# Fitting an antibody Fv to an HMA domain

The Fv covered a helix and the neighbouring loops on an HMA domain-containing protein from Pseudomonadota, a largely hydrophobic patch with charged residues around its rim. Nothing here was measured: all structures and effects on binding were model predictions.

Target sequence: MKTRTFIAALSLGALSIGQTWAAQTIKMQVDGLVCAFCGSAIEKKLRSNAATDDVLVSLEHKIVALSLKDGQDLADDLLRKQITDAGYLVKSIERVPDTLDSLRAGLKAR

Starting Fv: VH: QVQLVQSGSEVKKPGASVTVSCKASGYNFTNSFVHWVRQAPGQGLEWIGWIYIDIDLKNYGQKFEDRVSMTRETSISTAYMELRSLRSDDTAVYYCLTVYMDAGRLIEYWGQGTLVTVSS VL: DIQMTQSPSTLSASVGDRVTITCRASQTISSFLAWYQQKPGKAPNILIYKASILQNGVPARFSGGGSGTEFTLTISGLQPDDFATYYCQQMYSHSTTFGQGTKVEIK

Numbering is sequential along each chain rather than by an antibody scheme, and binder residues are labelled heavy or light.

In the starting model, target Phe37 was surrounded by heavy Phe33, His35, Trp50 and Val99 and by light Met91 and His94. Target Val34, in the loop before the helix, lay against heavy Met101 and Leu106 and light Phe32, Tyr49 and Lys50.

## 1. Heavy D102F + light S93T

The candidate with heavy D102F + light S93T scored far below the parent sequence. Heavy Asp102 in CDR-H3 had made no consistent contact, and light Ser93 in CDR-L3 had only grazed target Ala36. The edited Fv could not be placed reliably, and those sparse contacts did not explain why.

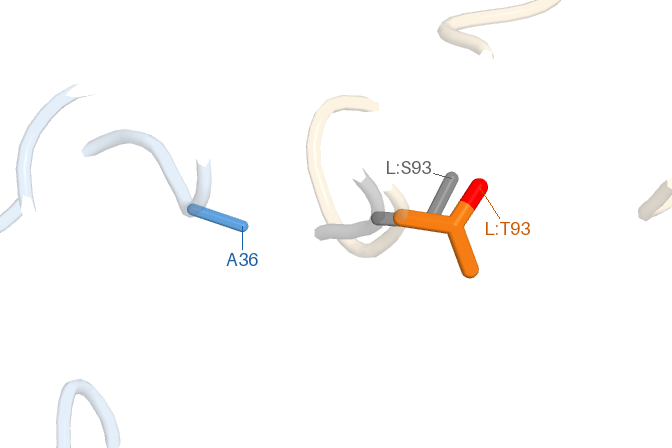
Light S93T overlaid on the parent pose near target Ala36, with the old side chain gray, the new one orange and the target blue. In every panel, a dashed line is a polar contact in that particular model; the text counts only contacts that most of the models share.

## 2. Light M91P

Light M91P was predicted to bind far more weakly. In CDR-L3, the methionine had rested against target Cys35 and Phe37 while its backbone hydrogen-bonded to that of target Ala36. Proline is shorter, lacks an amide hydrogen and restricts the backbone, so it may have disturbed both interactions. No dependable pose emerged.

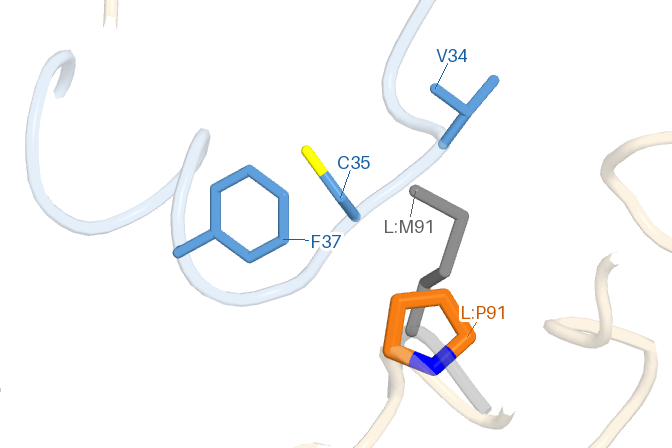
Light M91P overlaid on the parent pose, with target Val34, Cys35 and Phe37.

## 3. Heavy L57Q

With heavy L57Q, the Fv was predicted to bind worse. This CDR-H2 leucine had only brushed target Ser40, and the glutamine variant's placement was uncertain. A preference for a less polar side chain was plausible, although so slight a contact offered little evidence.

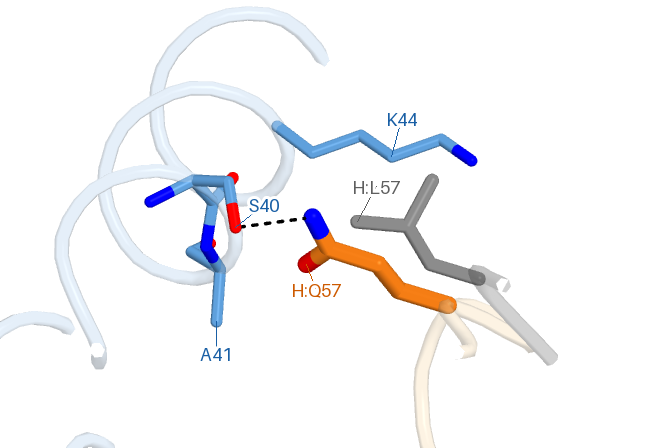
Heavy L57Q beside target Ser40, Ala41 and Lys44.

## 4. Heavy Y52K

Heavy Y52K was predicted to be strongly deleterious. The CDR-H2 tyrosine had covered Ala41 on the target helix, and the lysine variant found no convincing position. Losing a broad ring probably cost packing, and a positive charge may have been unwelcome near target Lys44 and Lys45.

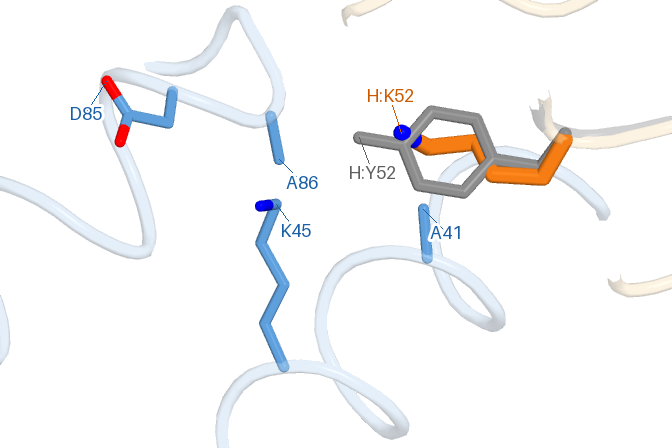
Heavy Y52K overlaid on the parent pose, with target Ala41, Lys45, Asp85 and Ala86.

## 5. Heavy F33L + heavy I55L

Pairing heavy F33L + heavy I55L gave a candidate that scored far below the parent sequence. Heavy Phe33 in CDR-H1 had contacted target Phe37 and Cys38, while heavy Ile55 in CDR-H2 had leaned on target Lys44. No reliable complex remained. Both replacements were still hydrophobic, suggesting that shape mattered at one or both sites.

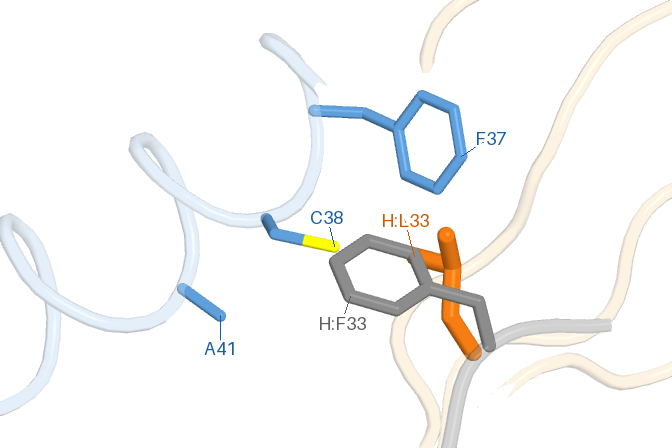
Heavy F33L overlaid on the parent pose, with target Phe37, Cys38 and Ala41.

## 6. Heavy W50V + light S93A

Heavy W50V + light S93A was predicted to bind much worse. Heavy Trp50 in CDR-H2 had formed one wall around target Phe37, whereas light Ser93 had scarcely reached target Ala36. Shrinking the indole to valine could have opened a gap, but the pose was unresolved and neither edit was tested alone.

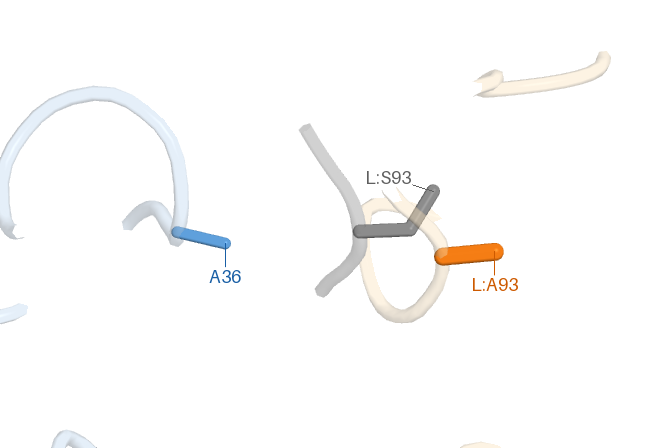
Light S93A overlaid on the parent pose beside target Ala36.

## 7. Heavy N31H

Heavy N31H was predicted to bind far more tightly and was carried forward. The CDR-H1 asparagine had hardly met target Lys45. Histidine instead lay against target Asp85 and hydrogen-bonded to its backbone, so a ring that could both pack and bond probably secured this edge.

Elsewhere, heavy Leu57 gained contact with target Lys44, and heavy Ala103 formed a backbone hydrogen bond with target Gly87. Light Lys50 no longer sat near the like charge of target Lys62, while light Tyr92 lost its hydrogen bond to target Glu60.

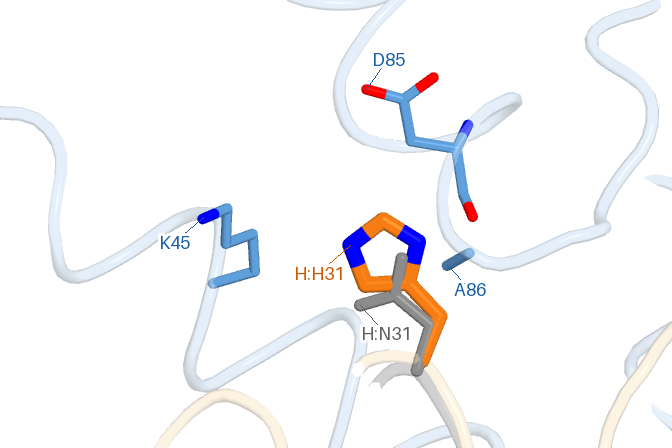
Heavy N31H with target Lys45, Asp85 and Ala86.

## 8. Heavy M101L + light S95P

Adding heavy M101L + light S95P was predicted to be highly deleterious. Heavy Met101 in CDR-H3 had spanned two target loops, touching Gly32, Val34, Gly87 and Tyr88. Light Ser95 had no lasting contact. Leucine might have fitted poorly, or proline might have bent CDR-L3, but no trustworthy pose was available to judge from.

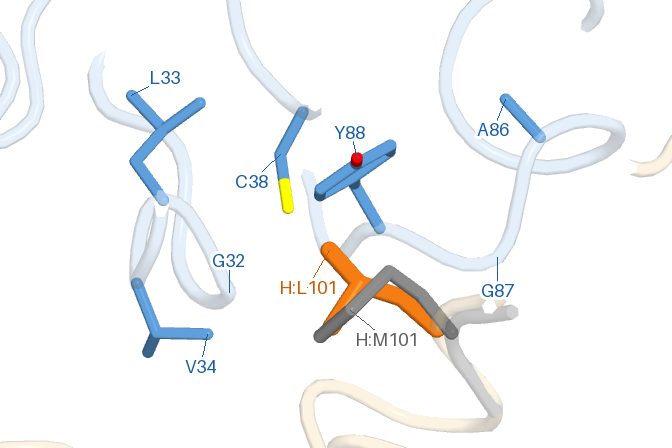
Heavy M101L overlaid on the parent pose, with target Gly32, Val34, Gly87 and Tyr88.

## 9. Heavy W50V + light F32R

The combination heavy W50V + light F32R scored far below the parent sequence. It removed two aromatic contacts, heavy Trp50 on target Phe37 and light Phe32, in CDR-L1, on target Val34 and Leu59. The binding mode became uncertain, and either loss of hydrophobic packing could have been responsible.

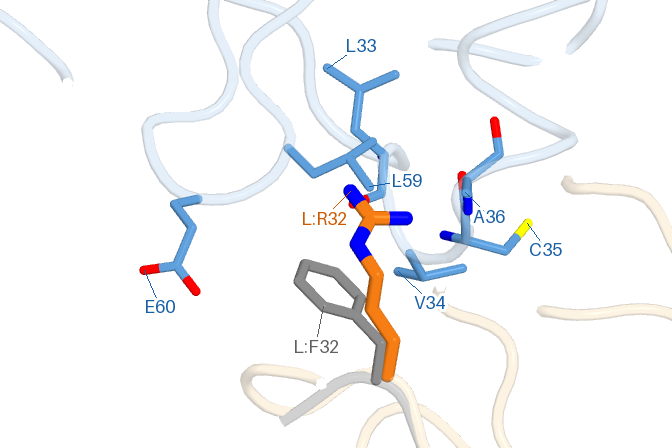
Light F32R overlaid on the parent pose, with target Val34, Leu59 and Glu60.

## 10. Light S93D + light H94S

With light S93D + light H94S, the Fv was predicted to bind much more weakly. In CDR-L3, light His94 had touched target Ala36 and hydrogen-bonded to target Ser40, while light Ser93 had been marginal. The variant had no settled pose. Serine may have been too short to replace histidine, or the neighbouring aspartate may have been poorly tolerated.

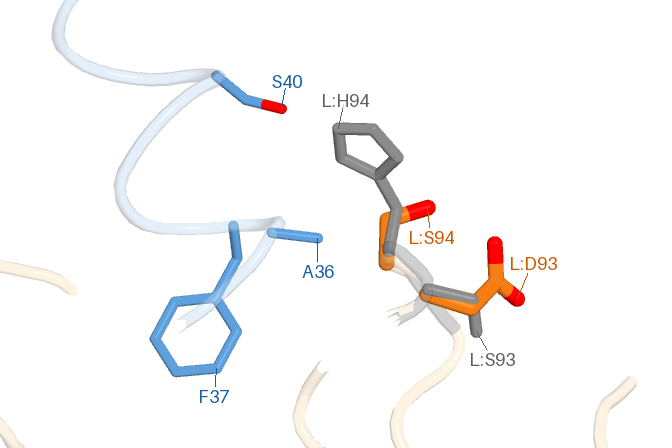
Light S93D + light H94S overlaid on the parent pose, with target Ala36, Phe37 and Ser40.

## 11. Light F32E

On its own, light F32E was predicted to bind far worse. The ring that had covered target Val34 and Leu59 became a carboxylate, and no credible complex was found. A charge probably suited that nonpolar surface badly, and nearby target Glu60 may have added repulsion.

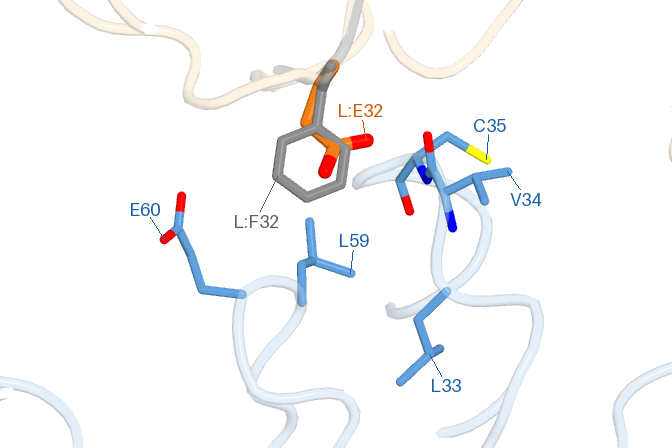
Light F32E overlaid on the parent pose, with target Val34, Leu59 and Glu60.

## 12. Heavy L57Y + light Y92R

Heavy L57Y + light Y92R scored above the parent sequence, and both edits were kept. Heavy Tyr57 lay on target Ser40 and Lys44, as the leucine had by this stage. In CDR-L3, light Tyr92 had only skimmed target Ala36, whereas arginine formed a salt bridge with target Glu60. That charge pair was an appealing explanation, but the larger ring at heavy 57 could also have contributed.

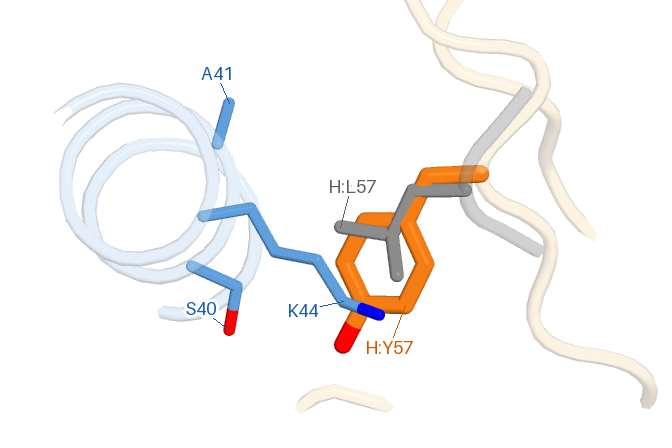
Heavy L57Y with target Ser40, Ala41 and Lys44.

## 13. Heavy M101I

Heavy M101I was predicted to be roughly neutral, so the parent sequence stood. Isoleucine kept the contacts with target Gly87 and Tyr88 but exchanged target Gly32 and Val34 for Cys38. Heavy Tyr57 also lost contact with target Ser40, and light Lys50 again approached target Lys62. The branched side chain seemed to offer different packing with no net advantage.

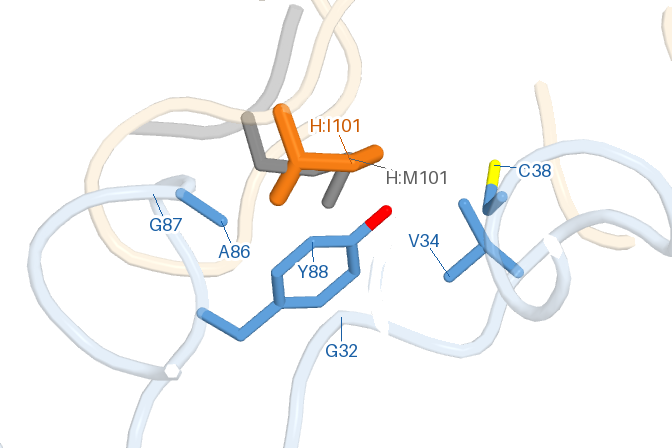
Heavy M101I among target Gly32, Val34, Cys38, Gly87 and Tyr88.

## 14. Heavy M101I + light H94D

Together, heavy M101I + light H94D were predicted to be beneficial, and both entered the parent sequence. Heavy Ile101 again met target Cys38, Gly87 and Tyr88. Light Asp94 gave up histidine's packing on target Ala36, retained a hydrogen bond to target Ser40 and added one to the backbone of target Phe37. Light Met91 also regained contact with that phenylalanine.

Since the isoleucine alone had been neutral, the gain pointed to light H94D, at least in this pairing. Target Phe37 sat near the start of a helix, where exposed backbone amides often suit a carboxylate.

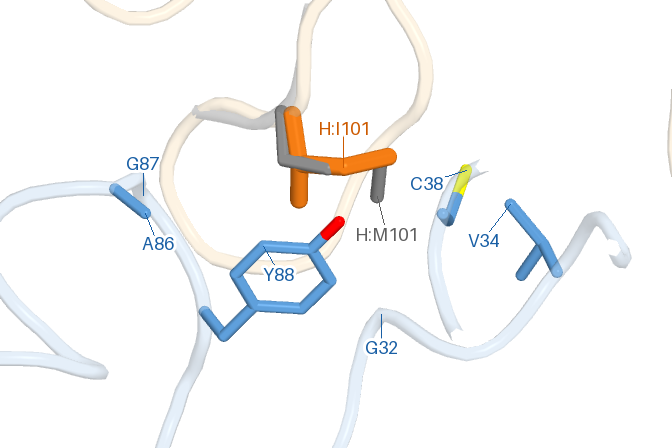
Heavy M101I in this candidate, with target Val34, Cys38, Gly87 and Tyr88.

## 15. Heavy Y57L + heavy A103R

The candidate carrying heavy Y57L + heavy A103R was predicted to bind far more weakly. The restored leucine touched target Lys44 but not Ser40. In CDR-H3, heavy Ala103 had shared a backbone hydrogen bond with target Gly87, whereas arginine found no stable partner.

Heavy Gly104 also lost its backbone bond to target Gly87, heavy Ile101 left target Cys38, and light Ser30 lost a hydrogen bond to target Glu60. The pattern suggested that the bulky arginine displaced CDR-H3, though the two edits were not separated.

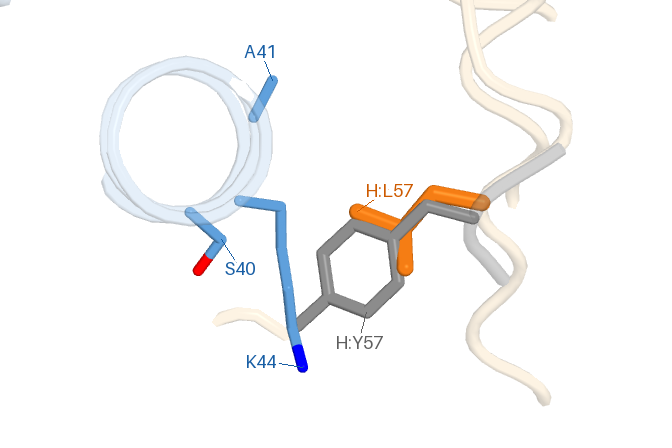
Heavy Y57L with target Ser40, Ala41 and Lys44.

## 16. Heavy G104D + light R92Y

Heavy G104D + light R92Y scored far below the parent sequence. Aspartate at heavy 104 made no persistent contact where glycine had bonded to the backbone of target Gly87. Tyrosine at light 92 traded the salt bridge with target Glu60 for a glancing touch on target Ala36. Glycine's small size and flexibility may have allowed the close backbone approach, but either loss could have driven the result.

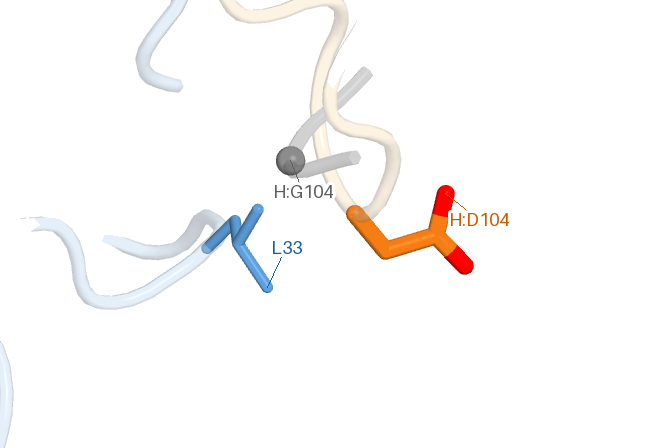
Heavy G104D near target Leu33, with the parent Fv overlaid on the candidate's pose.

## The resulting Fv and what the predictions favored

The best design was candidate 14, carrying heavy N31H + L57Y + M101I and light Y92R + H94D. It scored far above the starting Fv, and its interface was modelled with confidence.

Final Fv: VH: QVQLVQSGSEVKKPGASVTVSCKASGYNFTHSFVHWVRQAPGQGLEWIGWIYIDIDYKNYGQKFEDRVSMTRETSISTAYMELRSLRSDDTAVYYCLTVYIDAGRLIEYWGQGTLVTVSS VL: DIQMTQSPSTLSASVGDRVTITCRASQTISSFLAWYQQKPGKAPNILIYKASILQNGVPARFSGGGSGTEFTLTISGLQPDDFATYYCQQMRSDSTTFGQGTKVEIK

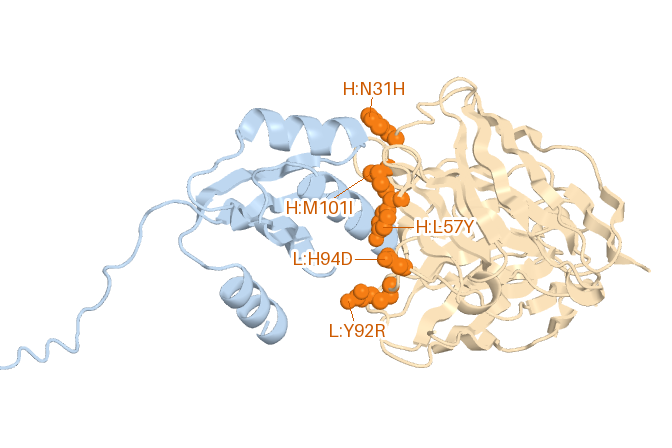
The final complex, with the target pale blue, the binder pale orange and side chains that differ from the start as orange spheres.

The predictions favored a hydrophobic, largely aromatic core: heavy Phe33 and Trp50 and light Met91 around target Phe37, heavy Tyr52 on target Ala41, and light Phe32 over target Val34 and Leu59. Either methionine or isoleucine served at heavy 101, against target Gly87 and Tyr88.

Around that core, they favored well-matched polar partners: histidine at heavy 31 for the backbone of target Asp85, and aspartate at light 94 for target Ser40 and the Phe37 backbone. Arginine at light 92, facing target Glu60, and tyrosine at heavy 57, along target Ser40 and Lys44, were supported as a pair. Heavy Asp54 formed a salt bridge with target Lys45 but was never varied.

Single edits argued against lysine at heavy 52, glutamate at light 32, proline at light 91 and, less strongly, glutamine at heavy 57. With less certainty, paired edits argued against shrinking the rings around target Phe37, or enlarging heavy Ala103 and Gly104 where their backbones met target Gly87.